# Mutating an antibody Fv against YusO

The target is YusO, a putative HTH-type transcriptional regulator from Planctomycetota; the sequence used may be one domain of the protein. The binding site is mostly helical and mixes charged side chains, many of them acidic, with nonpolar ones.

Target sequence: MPDSQELASVVAEFGKSYARWLRDQLEHTGTTPARARLMMVLKCGGAQKMSRIGEQLSVTPRSVTKLVDGLEREGLVAREPSPHDRRATLVHLTESGERVCKESMLANHAAAAELYDELSERERRDFARVIRKLQQSLTQRGY

Starting Fv: VH: EVQLQQSGAELVKPGASVKLSCTASGFTFTNYYSHWVKQRPEQGLEWIGRINLRNGKTRYDPKFQGKATITADTSSNSAYLQVSSLTSEDTAVYYCARSRIGEPYFAYWGQGTSVTVSS VL: DIQMTQTTSSLSASLGDRVTISCRASQDRTDFLNWYQQKPDGTVKLLIYYVDLLQSGVPSRFSGSGSGTDYSLTISNLEQEDVATYFCQQTYSYPLTFGGGTKLEIK

Computed backbone of the complex, before any changes:
């Protein structure tokens, strides 16, 4: 029976493998992790300043500009001046960008479901129960 | 051009078994599920089950567990549906369809195979 | 099991009409909702996936919408070739299930 520290190590290793596996599922869509993360930031938070995007992605302003330039050339995002600060540029998903982001999110969800299909029904039930218990604890801590 | 070609119509007796085939051309389906769908006369579509063409694992609607058997032969790019212990309730058109693993929508369909169970 | 209900089994409309076909899921969170067209000759093709994403090669007069438990397929500017039976499908959980179908005819 693994103790709590051993379990933390097991979960960390799974998390790394899982993230890598999901990233590889994006390969056939022609996107990169950085582009996907930027689009997700806009999907979740709406139109945002370039500086805010840089903070959330932990990347330089130059990197944000390059990513946004590429996505704008493909028609997936658009720039507009902020109505509240004329020196600020807001970036938002276009209608096309919303569709691409939605398709990527749902494809990742379906790929993850394939992985969990390898578990027995009992294993899936126990896994869900345990994860919900931990998630409830995180919610009580403000997450 | 991708095509799914199904075997021809079947007239069979009650109690027998039938094996239907679905063969893809113009594309190799390695990262796909092959699905089978039943449509009784003047009725809607019923999903029977699917086989993972990469690893051979199957999943069935419980209503068809033990009644239907799905297999595949990747060397011939083919999937099969066997329906056993045939009754009049099995008279239907059977479709094959394929979906990419991780993309759960049926982008490719066969033309359907009519199975008639009569004495 | 998630049941998919299309309460309208048959629908008649005129050329050029805007037609809406409804589909209701027995449980919410069915973002994995697809629409299929079955022509009178039995040919089936995918129209819409993930509620509102148009499959390649499908005319833009087809669109999907909905959330939660209620979903719709809309055909704007109805054409003769749209005579068919339309099925919704959920693929969120096994068993995969279809709605009962809505047969569309031209007056």
């Amino acid at each position: 029976m693994p103790d709590s520290q051993e379990l933390a190590s097991v979960v960390a290793e799974f998390g790394k493998s899982y993230a890598r596996w999901l990233r590889d599922q994006l390969e056939h869509t022609g996107t990169t992790p950085a582009r996907a993360r930027l689009m997700m930031v806009l999907k979740c938070g709406g139109a945002q300043k370039m500086s805010r995007i840089g903070e959330q992605l932990s990347v330089t302003p130059r990197s944000v500009t390059k990513l946004v330039d590429g996505l704008e050339r493909e028609g997936l995002v658009a720039r507009e001046p902020s109505p509240h600060d004329r020196r600020a540029t807001l970036v938002h998903l276009t209608e096309s960008g919303e569709r691409v982001c939605k398709e990527s999110m749902l494809a990742n969800h379906a790929a993850a479901a394939e992985l969990y299909d390898e578990l027995s029904e009992r294993e899936r039930r126990d896994f869900a129960r345990v994860i919900r218990k931990l998630q409830q604890s995180l919610t009580q801590r403000g997450y | 051009e991708v095509q799914l070609q199904q075997s021809g119509a079947e007239l069979v007796k009650p109690g027998a078994s039938v094996k239907l085939s679905c063969t893809a051309s113009g594309f190799t389906f390695t990262n796909y599920y092959s699905h089978w769908v039943k449509q009784r006369p003047e009725q809607g579509l019923e999903w029977i089950g699917r086989i993972n063409l990469r690893n051979g694992k199957t999943r069935y609607d419980p209503k068809f567990q033990g009644k239907a058997t799905i297999t595949a032969d990747t060397s011939s790019n083919s999937a099969y549906l066997q329906v056993s212990s045939l009754t009049s309730e099995d008279t239907a058109v059977y479709y094959c369809a394929r979906s990419r693993i991780g993309e759960p929508y049926f982008a490719y369909w066969g033309q359907g195979t009519s199975v008639t169970v009569s004495s | 099991d998630i049941q998919m209900t299309q309460t309208t089994s048959s629908l008649s409309a005129s050329l050029g009409d805007r037609v809406t076909i409804s589909c209701r899921a027995s449980q919410d969170r069915t973002d994995f909702l697809n629409w299929y067209q079955q022509k009178p000759d039995g040919t089936v093709k995918l129209l819409i996936y993930y509620v509102d994403l148009l499959q390649s090669g499908v005319p833009s007069r087809f669109s999907g919408s909905g959330s939660g438990t209620d979903y719709s397929l809309t055909i704007s500017n109805l054409e003769q070739e749209d005579v068919a039976t339309y099925f919704c499908q959920q693929t969120y959980s096994y068993p995969l299930t279809f709605g009962g179908g809505t047969k569309l005819e031209i007056k």

All structures and binding effects here are predictions, and none is a measurement. Residues are numbered sequentially along each chain, not by an antibody scheme. Each mutant is compared with its parent, the best design so far.

## Light-chain L53→R

Light-chain L53, in CDR-L2, rests against target R99 and E103. Carrying L53→R, the binder is predicted to be impaired relative to the parent. No reliable pose emerges. Arginine could pair with E103, but may be repelled by R99 and give up leucine's nonpolar contact.

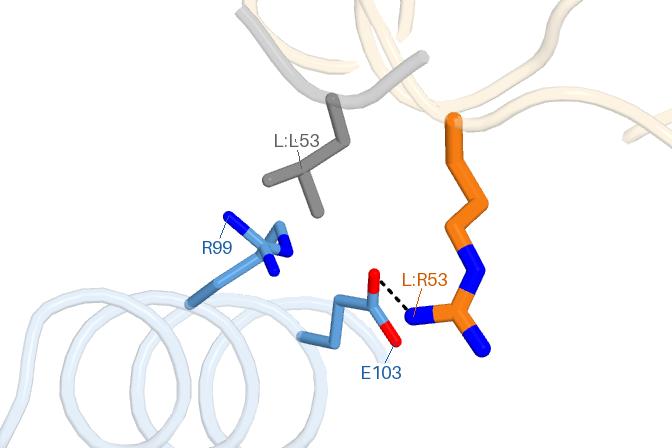
Light-chain L53→R beside target R99 and E103, with the old side chain gray, the new one orange and target residues blue. Here and below, any dashes link polar atoms that lie close in one sampled model; some don't hold up in repeat predictions, and the text doesn't count them.

## Heavy-chain Y105→G

Heavy-chain Y105, in CDR-H3, only grazes target E103. The Y105→G variant's affinity is estimated to be far lower than the parent's. Its placement is uncertain. So slight a contact hardly explains the loss; the ring may support the loop, which glycine would loosen.

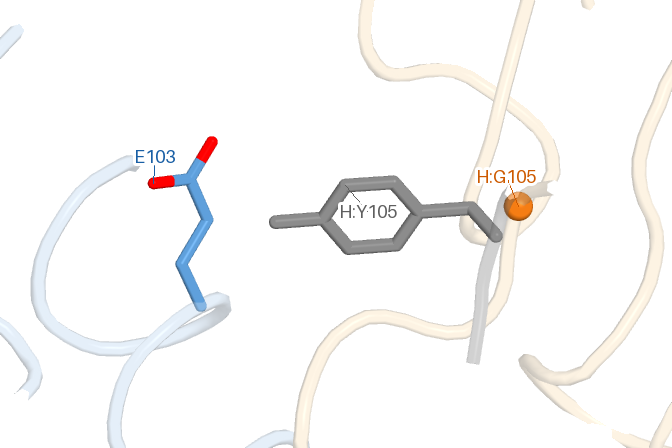
Heavy-chain Y105→G near target E103.

## Light-chain D31→I

Light-chain D31, in CDR-L1, lies against target L106. With D31→I, predicted binding weakens sharply. The complex cannot be modelled with confidence. Isoleucine looks a natural partner for leucine, so aspartate's charge or shape may serve a purpose this contact does not reveal.

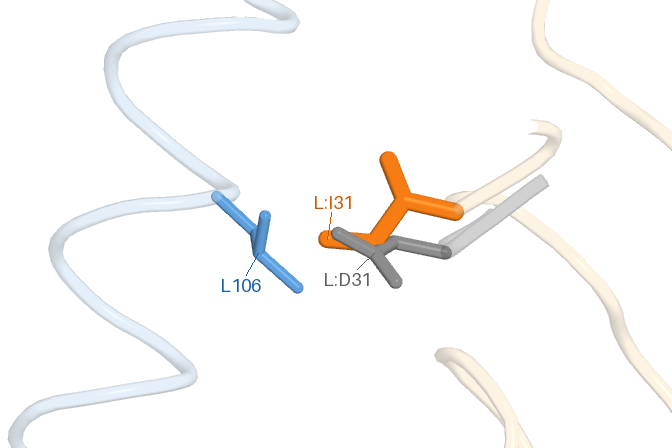
Light-chain D31→I near target L106.

## Heavy-chain R59→D

Heavy-chain R59, in CDR-H2, forms a salt bridge with target D117 but sits near the like-charged target R124. Carrying R59→D, the binder is expected to bind more weakly than the parent. Its pose is unresolved. Facing D117 with another acid probably costs more than relieving the repulsion from R124 gains.

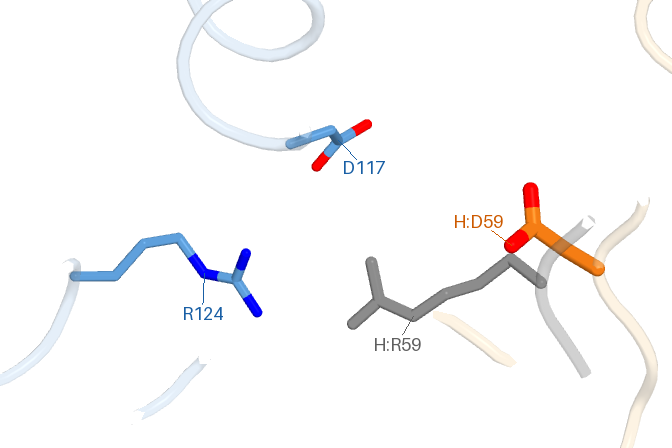
Heavy-chain R59→D with target D117 and R124.

## Heavy-chain Y33→W

Heavy-chain Y33, in CDR-H1, makes marginal contact with target E114. The Y33→W variant's estimated affinity falls below the parent's. No dependable binding geometry is found. Tryptophan may be too bulky here, and it lacks a hydroxyl to offer the glutamate.

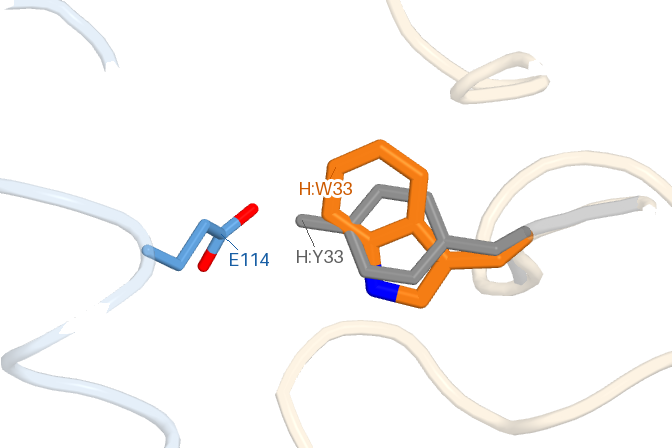
Heavy-chain Y33→W near target E114, with the variant laid onto the earlier design's pose.

## Light-chain Y50→M

Light-chain Y50, in CDR-L2, presses against target E103 and L106 and has a backbone hydrogen bond with target K102. With Y50→M, modelled binding weakens greatly. The mutant has no well-defined pose. Flexible methionine is probably a poor substitute for a broad, rigid ring against this helix.

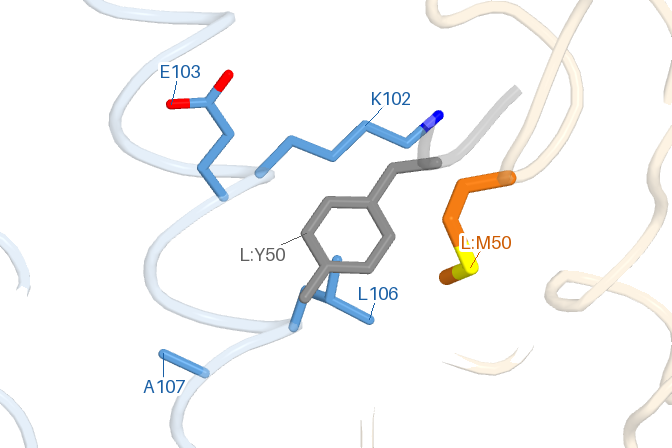
Light-chain Y50→M with target K102, E103, L106 and A107.

## Light-chain L53→F

The parent still has leucine at light-chain position 53, against target R99 and E103. Carrying L53→F, the binder is predicted to bind better, and this mutant becomes the parent.

The ring keeps both contacts and also reaches target K102. Light-chain D52 gains a salt bridge and a backbone hydrogen bond with R99, while light-chain Y50 loses its hydrogen bond with K102. A flat, uncharged ring likely suits the hydrocarbon stems of these target side chains better than leucine or arginine does.

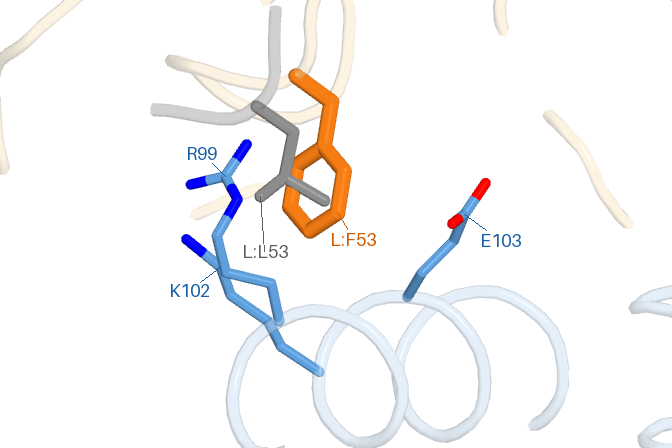
Light-chain L53→F with target R99, K102 and E103.

## Light-chain Y50→V

In the new parent, light-chain Y50 still leans on target E103 and L106. The Y50→V variant's affinity is estimated to be much lower than the parent's. Where it would sit is unclear. Taken with methionine, valine suggests that hydrophobicity alone cannot replace tyrosine's ring.

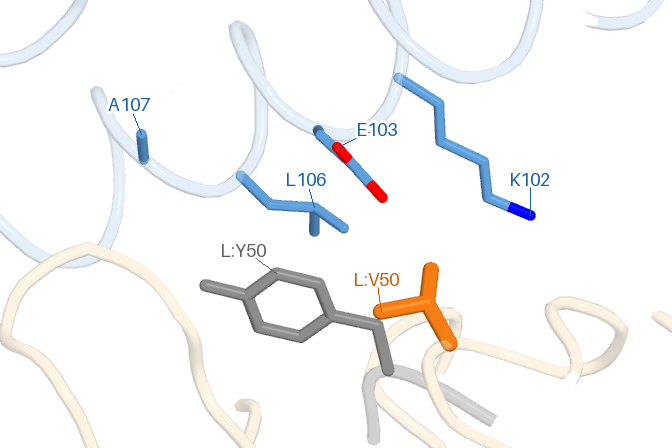
Light-chain Y50→V with target K102, E103, L106 and A107.

## Heavy-chain R50→Y

Heavy-chain R50, in CDR-H2, makes a salt bridge with target D117. With R50→Y, predicted binding holds steady, and the parent is kept.

Tyrosine only brushes D117. Heavy-chain Y33 loses the hydrogen bond and packing it has by now formed with target E114, while heavy-chain R59 no longer sits near target R124. The losses and the eased repulsion may roughly cancel.

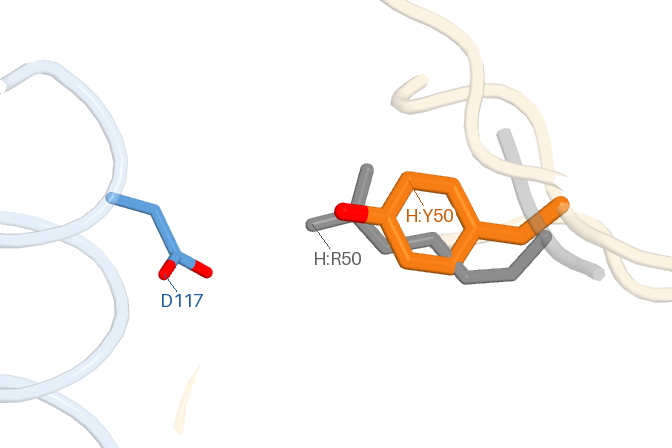
Heavy-chain R50→Y near target D117.

## Light-chain D31→V

Light-chain D31 remains in contact with target L106. Carrying D31→V, the binder is predicted to be severely impaired relative to the parent. Valine still meets L106, so the contacts do not explain the drop. Like isoleucine, it is nonpolar and β-branched, which may not suit this loop position.

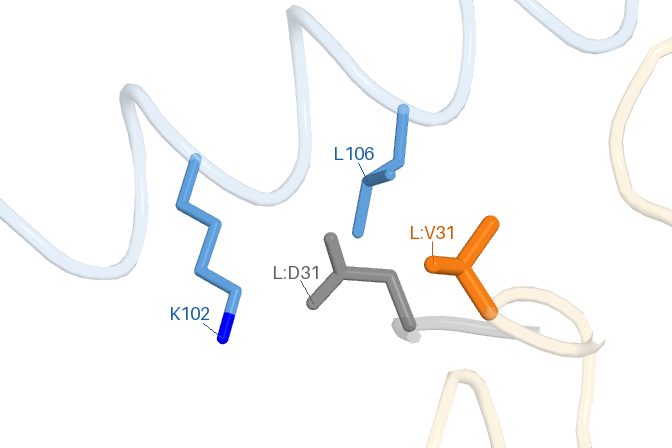
Light-chain D31→V with target K102 and L106.

## Light-chain D52→E

Light-chain D52, in CDR-L2, forms salt bridges with target R99 and K102, plus a backbone hydrogen bond with R99. The D52→E variant's affinity is estimated to be close to that of the parent, which stays. Glutamate keeps both bridges, drops the hydrogen bond and adds packing against K102. Charge seems to matter more than length.

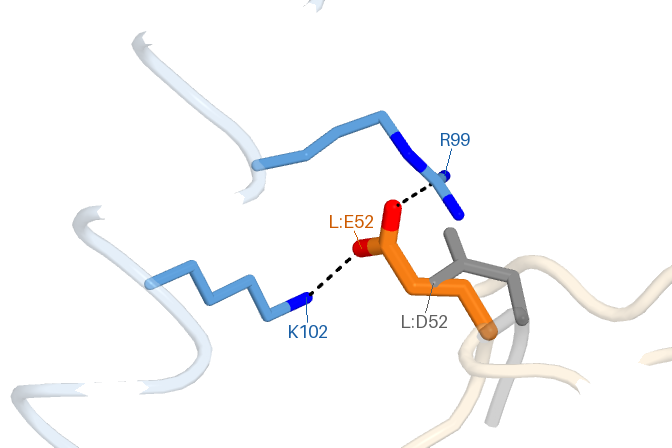
Light-chain D52→E with target R99 and K102.

## Light-chain Y92→T

Light-chain Y92, in CDR-L3, just reaches target H109. With Y92→T, computed binding is essentially unchanged, and the mutation is not adopted. Threonine makes no lasting contact with the target, suggesting that the ring contributed little.

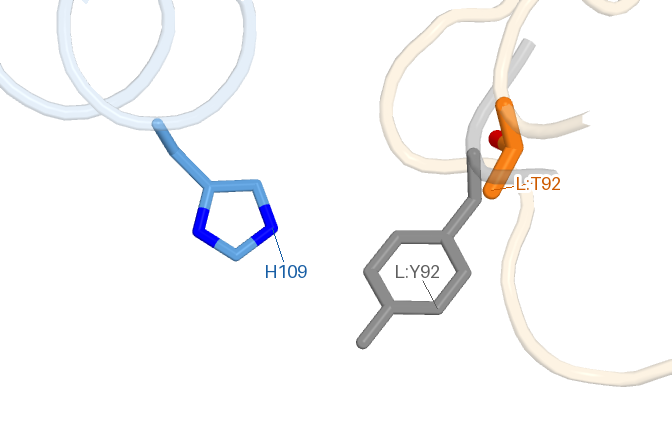
Light-chain Y92→T near target H109.

## Heavy-chain I101→P

Heavy-chain I101, in CDR-H3, sits against target E114. Carrying I101→P, the binder shows improved predicted binding and becomes the parent.

Proline nestles among target W21, Q25, A111 and E114, with a main-chain hydrogen bond to A111. Heavy-chain R50 gains a salt bridge with E114, heavy-chain K57 meets target E118, and heavy-chain R100 trades its contact with target H28 for a hydrogen bond to the backbone of target D24. Heavy-chain R59 is no longer close to target R124. Proline's compact ring probably fixes the loop in a shape that fits between the helices.

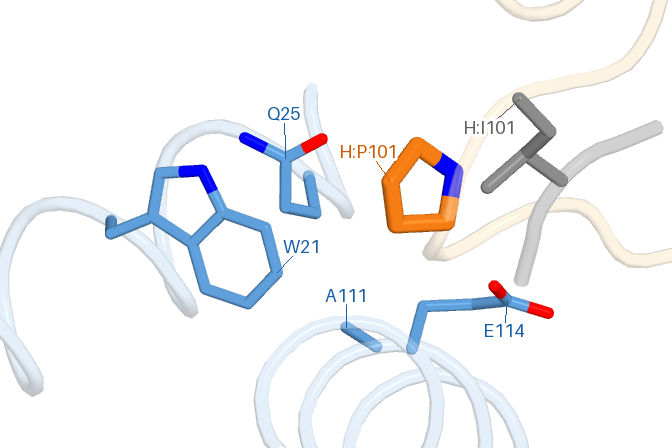
Heavy-chain I101→P with target W21, Q25, A111 and E114.

## Heavy-chain G102→L

Heavy-chain G102, next in the loop, lightly touches target Q25, L26, A107 and A111. The G102→L variant's affinity is estimated to be far below the parent's.

Leucine packs against Q25 and A111, and heavy-chain R54 gains salt bridges with target E114 and E118. However, heavy-chain Y33 and R50 lose their bonds to E114, heavy-chain R100 loses its bond to target D24, and heavy-chain R59 again nears target R124. The added bulk probably displaces a closely fitted loop.

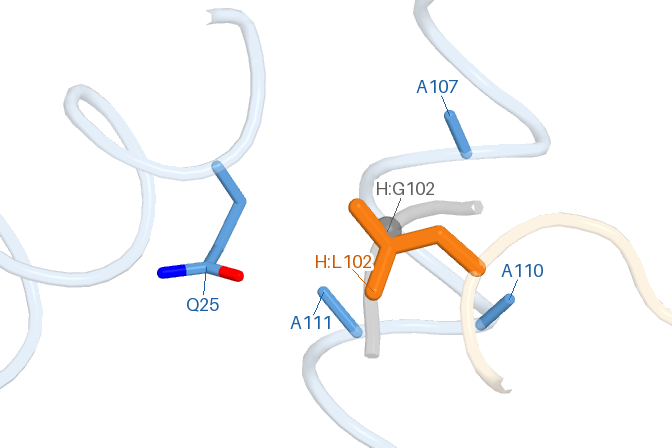
Heavy-chain G102→L with target Q25, A107, A110 and A111.

## The resulting design

The best design carries light-chain L53→F / heavy-chain I101→P. It is predicted to bind far better than the starting Fv, with moderate confidence in the modelled interface.

Final Fv: VH: EVQLQQSGAELVKPGASVKLSCTASGFTFTNYYSHWVKQRPEQGLEWIGRINLRNGKTRYDPKFQGKATITADTSSNSAYLQVSSLTSEDTAVYYCARSRPGEPYFAYWGQGTSVTVSS VL: DIQMTQTTSSLSASLGDRVTISCRASQDRTDFLNWYQQKPDGTVKLLIYYVDFLQSGVPSRFSGSGSGTDYSLTISNLEQEDVATYFCQQTYSYPLTFGGGTKLEIK

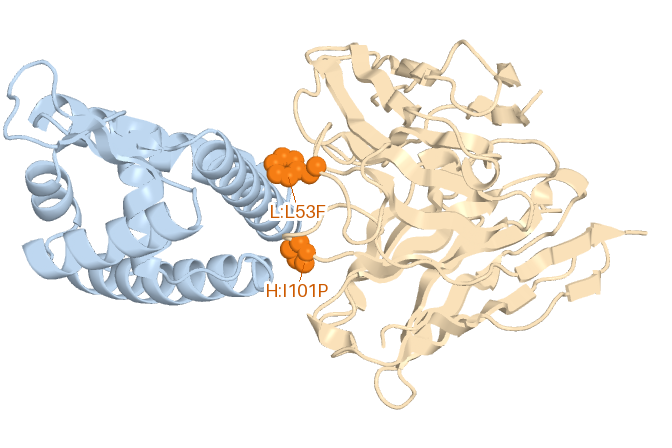
The whole final complex, with the target pale blue, the binder pale orange and side chains that differ from the start as orange spheres.

## What the predictions favor

On the light chain, the predictions favor aromatic rings at positions 50 and 53, covering target R99, K102, E103 and L106, with an acid at 52 to pair with R99. Light-chain D31 is best kept, while position 92 tolerates threonine. Light-chain Y49, F32 and Y94 also contact the target but are untested.

On the heavy chain, they favor proline at 101 and glycine at 102, where CDR-H3 meets target Q25 and A111, with tyrosine kept at 105. Target E114 and D117 are served by heavy-chain Y33, R50 and R59, although tyrosine at 50 is neutral in the earlier parent.

The predictions argue against arginine at light-chain 53, aliphatic replacements at light-chain 31 and 50, an acid at heavy-chain 59, and added bulk at heavy-chain 33 and 102. Even a residue with little target contact, such as heavy-chain Y105, can be costly to remove.